# Design review: an antibody Fv against a PTS EIIA type-4 domain

The target was a PTS EIIA type-4 domain-containing protein from the Terrabacteria group, possibly a single domain of it.

Target sequence: MSQVLIATHSTLAEGFASAIRFFKADADNVHFLNGYVATTEFERELREALEALPAGGPVVVCTDIPGGSVNQVAMRLAGEYGFLLVSGINMPLLLELAFEDDPTYETLAQTVASARAQLMLPLADIPAPEEPSAEEEGDEDEEEL

Starting Fv: VH: QVQLQESGPGLVAPSQSLSITCTVSGFSLSSHHMNWVRQPPGKGLEWLGMIDTKGNPSYNSALKSRLSISKDNSKSQVFLKMNSLHTDDTARYYCARNKINYLAYWGQGTTLTVSS VL: DIVLTQSPASLSASVGETVTITCRASGNVSDVLAWYQQKQGKSPQLLVYYAFFLADGVPSRFSGSGSGTQYSLKINSLQPDDFGSYYCQHAYGNILTFGGGTKLEIK

Predicted starting complex, target first:
């Protein structure tokens, strides 16, 4: 079983973990770290969270903002600890990771690609209202709304 | 600086019990899992068990009925107890600290001889 | 319950040779695999972790490789200090498992 550690600025990590447990009640493999809430010592808190994870299985750390301070610390620690790292997270990504027992760089690349596609505009396929001029046919979608 | 040191009785008679202590420094036992590993003379490594940061032990299933692992965070000590000793329990006993899934720090070990 | 089978059980080689030691798992270990070196009379030392990463201070002539159920440790240009025993290790569910070991002796 893999271990998923969500680490964010503020309590966003706890919110994600709560939402995941709404869909997977026994998500014992999902952990969170609310950065810069209890202390300003984020690197120490991340080390402690990593060392407290149940031993066994791959470890995936998920951070909020690519290039942000949480992500920068996680990138340094990934080199030291050898865990998998993802940033710019959303609910589709985290749900898929919570159910994945055997993440690798290859499977994670696929998961990230799928999750990125789910950041989308649900109404993008609705055609614009027809204008009085006659350019109507040039931009019609096949999909029905 | 991470240091681990085992201490034990050295020689014990069969059917008696073993008690070995691992004293640690340079880190808190509340922040890291700890393991016991043994090695019989001329043989390979055998994992005995782990105690997690919360004090919950996990054991090698083949030895579980005879093993007890505990710790005292305030004394920086981890304890291994083993009951009903056999001569086959003669080995060097190590404590080791996790780095997530791997044992990055090892004590020097202490030798236990079970002899009648 | 993953079982690790190392091969060969023992191996003789000369200084300057290149050797490869294998570790076969009874099931997919998802690269959660380490290698340890143990010199005669010494404690084991972590050599490789997460299948591919060298522990601090380990020379680049050591390398780990593999995937799924089959992993290898390669030692290029053997040095006198490399002779000893090598163990692979996996972890799952707070249980650790070692391979049976490979003894590397000087020819």
């Amino acid at each position: 079983m893999s271990q998923v550690l969500i680490a964010t600025h503020s309590t966003l990590a706890e919110g994600f973990a709560s939402a995941i447990r709404f869909f997977k009640a026994d998500a014992d493999n999902v952990h969170f770290l609310n950065g810069y809430v209890a202390t300003t010592e984020f690197e120490r808190e991340l080390r402690e969270a990593l060392e407290a994870l149940p031993a066994g299985g791959p470890v995936v750390v998920c951070t909020d903002i690519p290039g942000g301070s949480v992500n920068q610390v996680a990138m340094r620690l990934a080199g030291e600890y050898g865990f998998l790292l993802v940033s710019g997270i959303n609910m589709p990504l985290l749900l898929e990771l919570a159910f994945e027992d055997d993440p690798t760089y290859e499977t994670l690349a696929q998961t990230v690609a799928s999750a990125r596609a789910q950041l989308m505009l649900p109404l993008a396929d609705i055609p614009a209202p027809e204008e009085p001029s006659a350019e109507e046919e040039g931009d019609e979608d096949e999909e029905e709304l | 600086q991470v240091q681990l040191q085992e201490s034990g009785p050295g020689l014990v008679a069969p059917s008696q019990s073993l008690s070995i202590t691992c004293t640690v420094s340079g880190f808190s036992l509340s922040s890291h899992h700890m393991n016991w590993v043994r090695q019989p003379p001329g043989k390979g490594l055998e994992w005995l068990g782990m105690i997690d940061t919360k004090g919950n032990p996990s054991y090698n299933s083949a030895l579980k009925s005879r093993l007890s692992i505990s710790k005292d965070n305030s004394k920086s000590q981890v304890f291994l107890k083993m009951n009903s000793l056999h001569t086959d329990d003669t080995a060097r006993y190590y404590c080791a600290r996790n780095k997530i899934n791997y044992l990055a720090y090892w004590g020097q070990g202490t030798t236990l001889t079970v002899s009648s | 319950d993953i079982v690790l089978t190392q091969s060969p059980a023992s191996l003789s080689a000369s200084v300057g040779e290149t050797v490869t030691i294998t570790c076969r798992a009874s099931g997919n270990v998802s690269d959660v695999l380490a290698w340890y070196q143990q010199k005669q009379g010494k404690s084991p030392q972590l050599l490789v972790y997460y299948a591919f990463f060298l522990a601090d201070g380990v020379p680049s002539r050591f390398s780990g490789s593999g995937s799924g159920t089959q992993y290898s440790l390669k030692i290029n240009s053997l040095q006198p200090d490399d002779f000893g025993s090598y163990y692979c290790q996996h972890a799952y569910g707070n249980i650790l498992t070692f391979g049976g070991g490979t003894k590397l002796e000087i020819k």

The site centred on the target's Leu53–Pro58 loop, flanked by helical stretches at Leu50–Ala52 and Ala78–Tyr81 and by a loop around Asp102. Residues marked HC (heavy chain) or LC (light chain) belong to the binder and are numbered sequentially along each chain. All structures and binding effects here were predicted by a model, and none was measured.

## 1. HC p.Ile100Gln

If applied to the starting design, HC p.Ile100Gln was predicted to lower binding sharply. In CDR-H3, the isoleucine had packed against target Leu50 and Tyr81, whereas the variant could not be placed reliably. A polar amide probably suited this hydrophobic patch poorly.

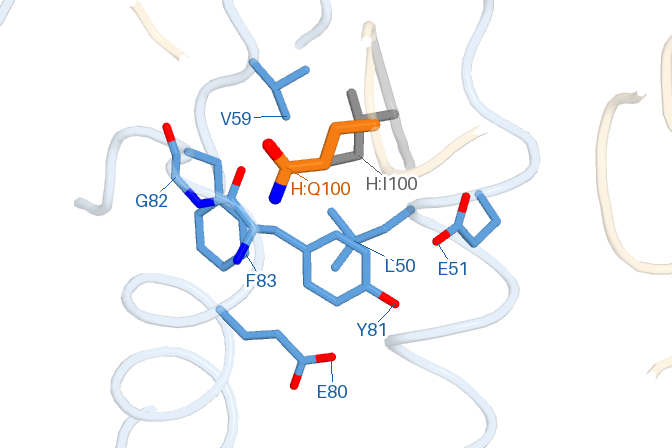
HC p.Ile100Gln laid onto the earlier pose near target Leu50, Val59 and Tyr81, with the old side chain gray, the new one orange and target residues blue. Each close-up shows one of several predicted models, with close polar atoms joined by dashes; the text follows the consensus of the predictions, so the two can differ.

## 2. LC p.Ala91Tyr

Compared with the baseline, LC p.Ala91Tyr was predicted to reduce affinity greatly. The CDR-L3 alanine had shared a backbone hydrogen bond with target Gly57, and no convincing complex emerged with tyrosine. So close an approach may have left no room for a ring.

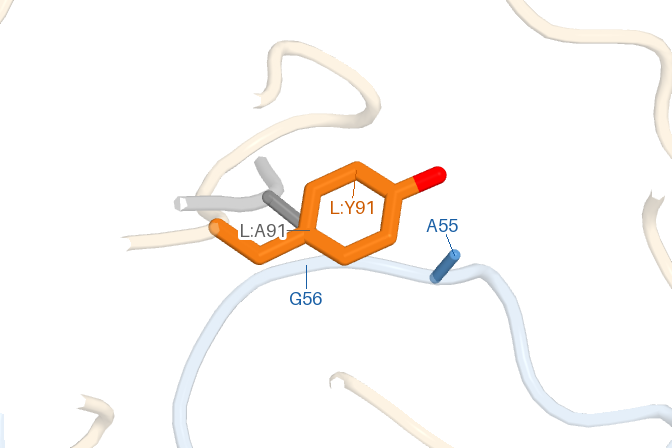
LC p.Ala91Tyr beside target Ala55 and Gly56.

## 3. LC p.Asn94Gln

With LC p.Asn94Gln in place, predicted binding rose, making this the baseline. The longer CDR-L3 amide kept the packing on target Pro54 and the backbone hydrogen bond with Ala55, but gave up asparagine's side-chain bond to Ala55. LC Ser30 also left target Pro58. These losses did not explain the gain.

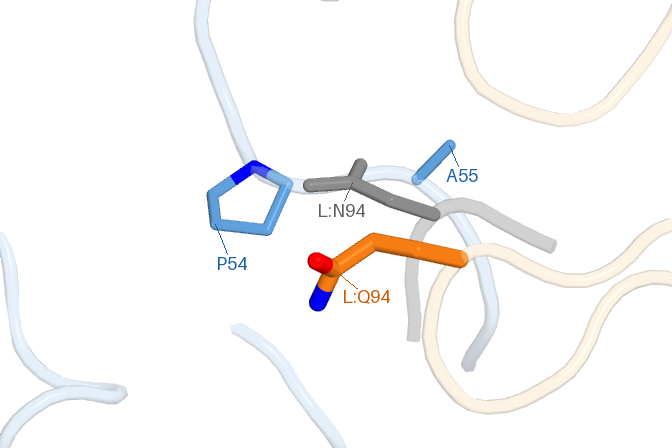
LC p.Asn94Gln beside target Pro54 and Ala55.

## 4. LC p.Tyr50Phe

Modelled in complex with the target, the LC p.Tyr50Phe variant seemed a much weaker binder. Both rings packed from CDR-L2 against target Gly82 and Leu84. Only a hydroxyl had been removed, and the contacts offered no reason for the drop.

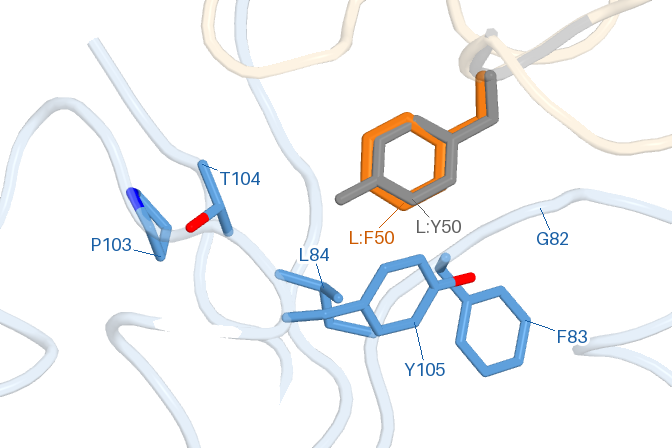
LC p.Tyr50Phe near target Gly82, Leu84 and Tyr105.

## 5. HC p.Lys99Ile

Under HC p.Lys99Ile, the predicted interface became far weaker. The CDR-H3 lysine had packed on target Glu80 and Tyr81, forming a salt bridge and a backbone-directed hydrogen bond with Glu80. Isoleucine yielded no dependable pose, plausibly because it lacked both the charge and the flexible reach.

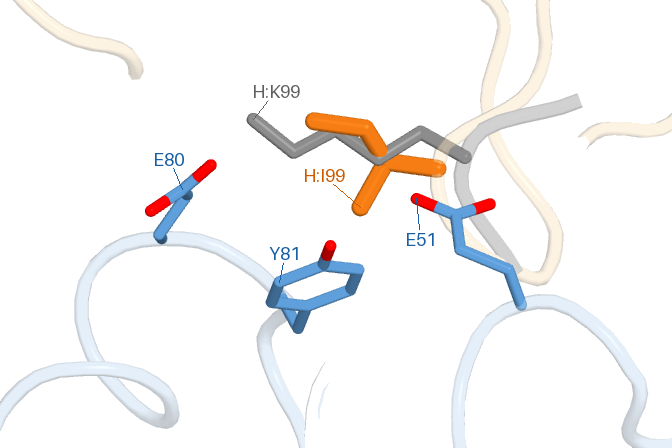
HC p.Lys99Ile near target Glu51, Glu80 and Tyr81.

## 6. HC p.His32Tyr

In prediction, the HC p.His32Tyr variant looked about as good a binder as the baseline, which was retained. Either CDR-H1 ring rested on target Glu51. HC Ile100 gained a backbone hydrogen bond to Glu51, while HC Lys99 lost its salt bridge and LC Tyr49 lost contacts with target Gly79 and Gly82. These shifts may have offset one another.

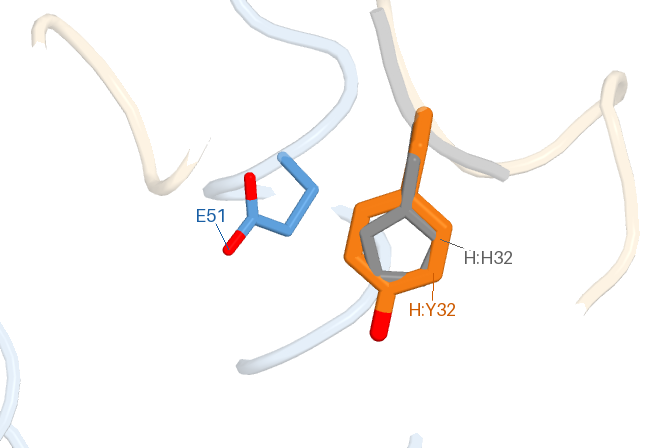
HC p.His32Tyr beside target Glu51.

## 7. LC p.Tyr49Pro

Applying LC p.Tyr49Pro was expected to raise binding, and the mutation was carried forward. The framework tyrosine had hydrogen-bonded to the target backbone at Gly79 and Glu80 and packed along Glu80–Gly82. Proline only grazed Gly79 and Glu80.

Elsewhere, HC Arg97 gained a salt bridge with target Glu51 and HC Ile100 reached Val59, although HC Lys99 neared the like-charged Arg47. HC His33 lost its packing on target Ala52, and LC Val32 and Ala91 lost their packing and hydrogen bond, respectively, with Gly57. Removing the ring perhaps let the Fv settle more favorably on its HC side.

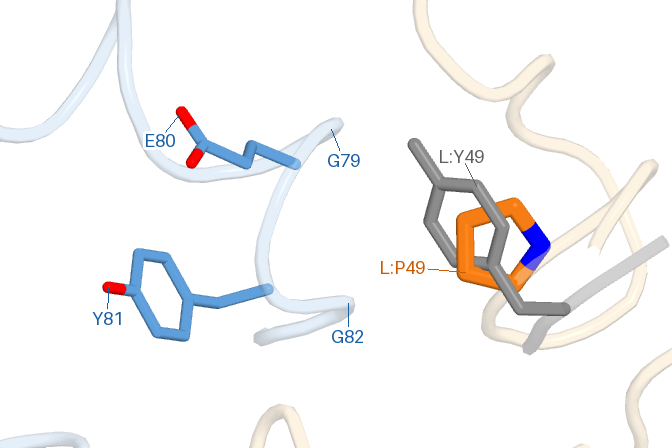
LC p.Tyr49Pro beside target Gly79, Glu80, Tyr81 and Gly82.

## 8. HC p.Thr53Ile

Relative to the baseline, HC p.Thr53Ile was predicted to enhance affinity, and it was kept. The CDR-H2 threonine had only brushed target Glu51, whereas isoleucine packed on Ala52. A larger nonpolar side chain probably covered that alanine's methyl group better.

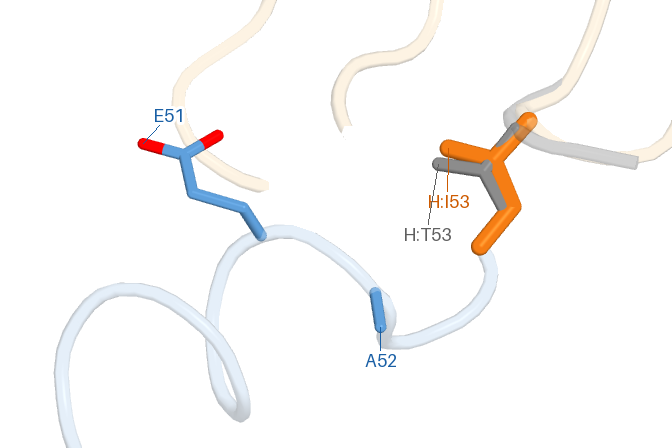
HC p.Thr53Ile beside target Glu51 and Ala52.

## 9. HC p.Lys99Val

With HC p.Lys99Val, computed binding fell steeply. Despite nearby target Arg47, lysine had maintained its Glu80 salt bridge and its packing on Glu80 and Tyr81. Valine left the pose uncertain, as isoleucine had, suggesting that branched hydrophobic residues fitted badly here.

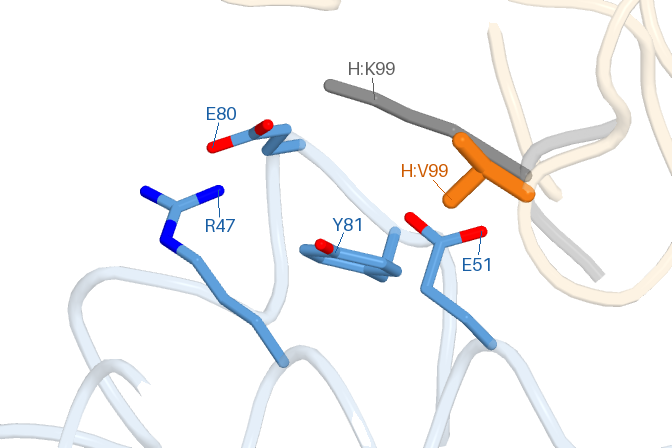
HC p.Lys99Val near target Arg47, Glu80 and Tyr81.

## 10. LC p.Ser30Gly

The modelled LC p.Ser30Gly variant appeared to bind more weakly. In CDR-L1, serine had packed against and hydrogen-bonded to target Asp102, while glycine merely skimmed Pro103 and Thr104. Losing a hydroxyl partner for the aspartate was the likely cost.

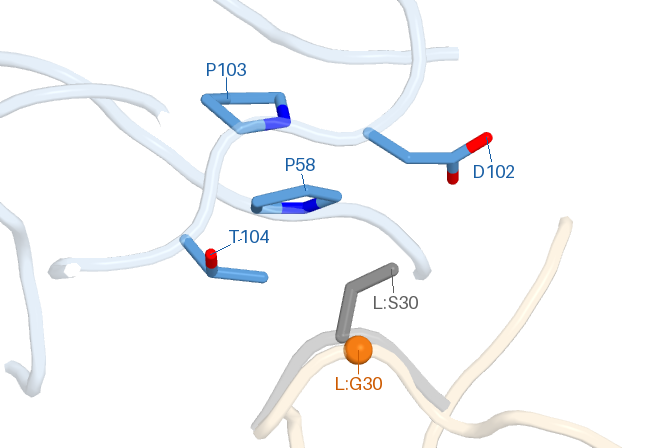
LC p.Ser30Gly near target Asp102, Pro103 and Thr104.

## 11. LC p.Val32Pro

Under LC p.Val32Pro, the interface was predicted to weaken greatly. The CDR-L1 valine had lain against target Pro58, and the variant found no well-defined binding position. Proline's constrained backbone may have distorted the binder loop.

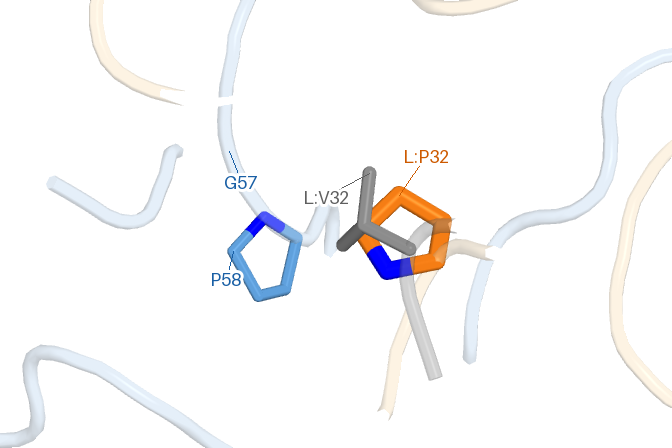
LC p.Val32Pro beside target Gly57 and Pro58.

## 12. LC p.Tyr50Ala

The LC p.Tyr50Ala variant looked like a better binder in the model and became the baseline. Tyrosine had contacted target Gly82, Leu84 and Tyr105, while alanine kept only Gly82. Neither ring nor hydroxyl was therefore essential here, and a small residue may have eased crowding. Phenylalanine had been tried with LC Tyr49 still present, so its poor result was not directly comparable.

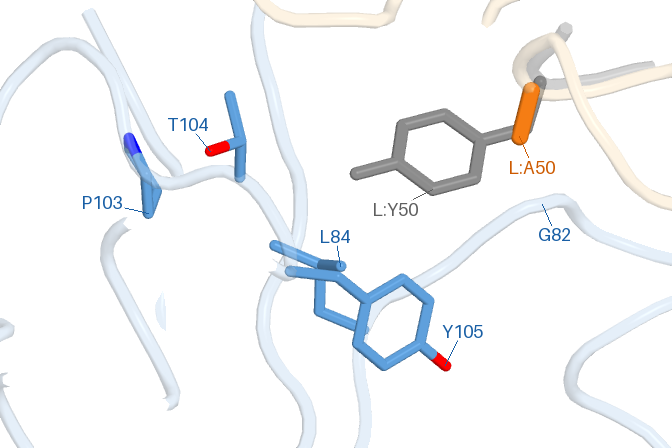
LC p.Tyr50Ala near target Gly82, Leu84 and Tyr105.

## 13. LC p.Ser30Gly

When applied to this newer baseline, LC p.Ser30Gly was predicted to lower binding sharply. Serine's hydrogen bond and packing with target Asp102 again disappeared, leaving glancing contacts with Pro58, Pro103 and Thr104. That anchor may have mattered more once the LC Tyr50 ring was gone.

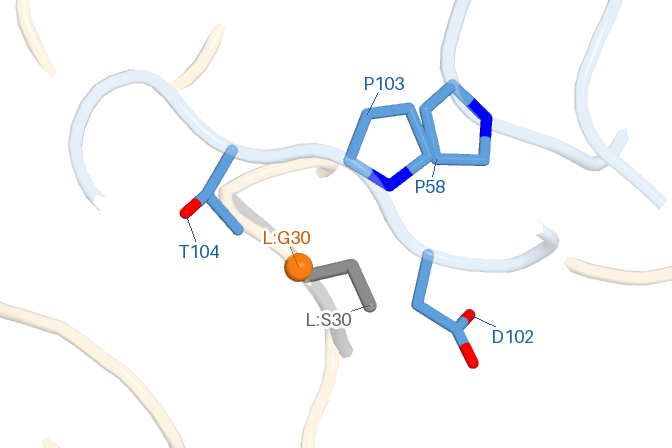
LC p.Ser30Gly near target Pro58, Asp102, Pro103 and Thr104.

## 14. LC p.Ala91Arg

Against the baseline, LC p.Ala91Arg was predicted to reduce affinity substantially. Alanine by then made only slight contact with target Gly56 and Gly57, yet arginine gave no credible complex. Together with the tyrosine result, this suggested that small size was what counted.

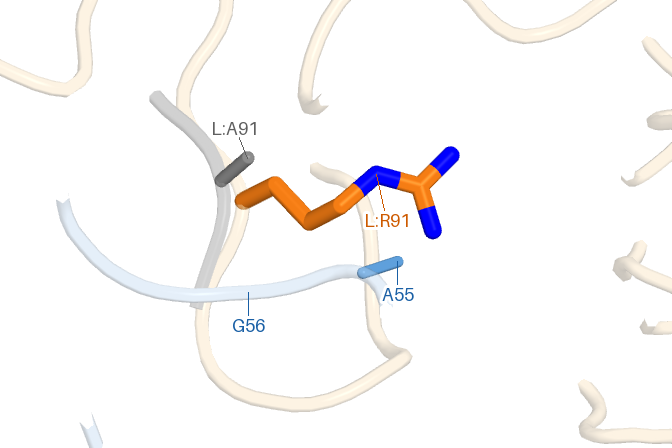
LC p.Ala91Arg beside target Ala55 and Gly56.

## 15. HC p.Lys99Ser

With HC p.Lys99Ser in place, predicted binding fell. Serine still packed on target Tyr81 and avoided the like-charge encounter with Arg47, but lost the salt bridge and packing with Glu80. All the uncharged replacements had fared worse, consistent with a preference for lysine's charge and length. The milder drop may have reflected serine's small, polar side chain.

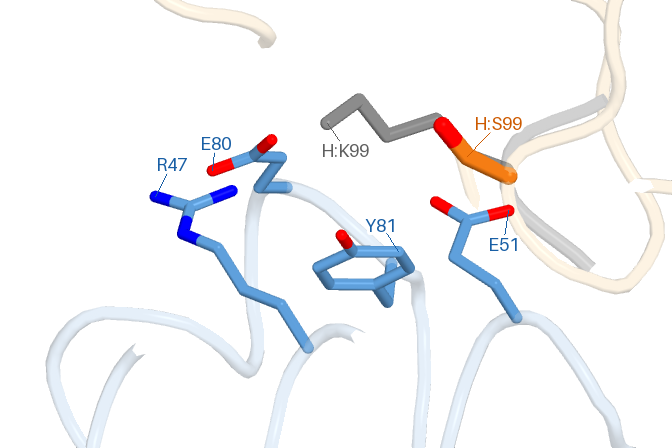
HC p.Lys99Ser near target Arg47, Glu80 and Tyr81.

## 16. LC p.Tyr92Leu

Modelled with the target, the LC p.Tyr92Leu variant seemed a far weaker binder. The CDR-L3 tyrosine had lightly touched target Met1 and Gly56, and leucine did the same at Gly56 and Gly57. LC Val32 regained Gly57, but HC His33 lost its hydrogen bond to the Glu51 backbone. The effect was possibly indirect, as the local contacts explained little.

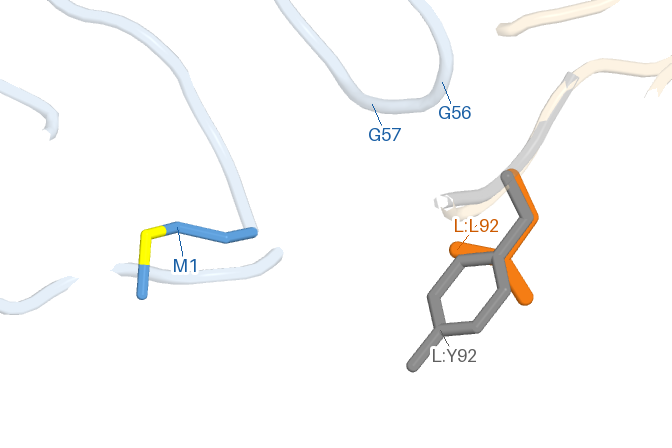
LC p.Tyr92Leu near target Met1, Gly56 and Gly57.

## The resulting design and what the target favored

The best design was variant 12, which combined HC p.Thr53Ile with LC p.Tyr49Pro, p.Tyr50Ala and p.Asn94Gln. It had a confidently modelled interface and was predicted to bind far better than the starting Fv.

Final Fv: VH: QVQLQESGPGLVAPSQSLSITCTVSGFSLSSHHMNWVRQPPGKGLEWLGMIDIKGNPSYNSALKSRLSISKDNSKSQVFLKMNSLHTDDTARYYCARNKINYLAYWGQGTTLTVSS VL: DIVLTQSPASLSASVGETVTITCRASGNVSDVLAWYQQKQGKSPQLLVPAAFFLADGVPSRFSGSGSGTQYSLKINSLQPDDFGSYYCQHAYGQILTFGGGTKLEIK

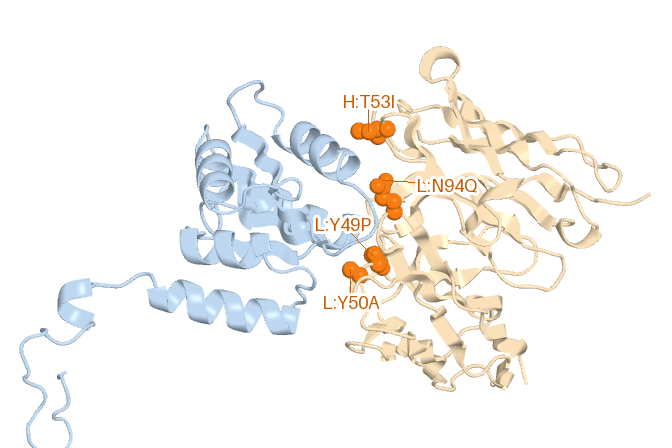
The whole final complex, with the target pale blue, the binder pale orange and side chains differing from the start as orange spheres.

The predictions favored hydrophobic side chains at HC Ile100, against target Leu50, Val59 and Tyr81, and at HC Ile53, against Ala52. The target's acidic residues were met by positive or hydrogen-bonding partners: HC Arg97 for Glu51, HC Lys99 for Glu80 and LC Ser30 for Asp102. Hydrogen bonds to the target backbone from Glu51 to Gly57 came from HC His33 and Asn101 and LC Gly93 and Gln94, though only the last of these positions was varied.

Near target Gly79–Gly82, the models preferred compact proline and alanine at LC 49 and 50, despite their sparser contacts. HC 32 tolerated either histidine or tyrosine. The predictions argued against a polar amide at HC 100, uncharged residues at HC 99, glycine at LC 30, proline at LC 32, phenylalanine at LC 50, bulk at LC 91 and leucine in place of LC Tyr92.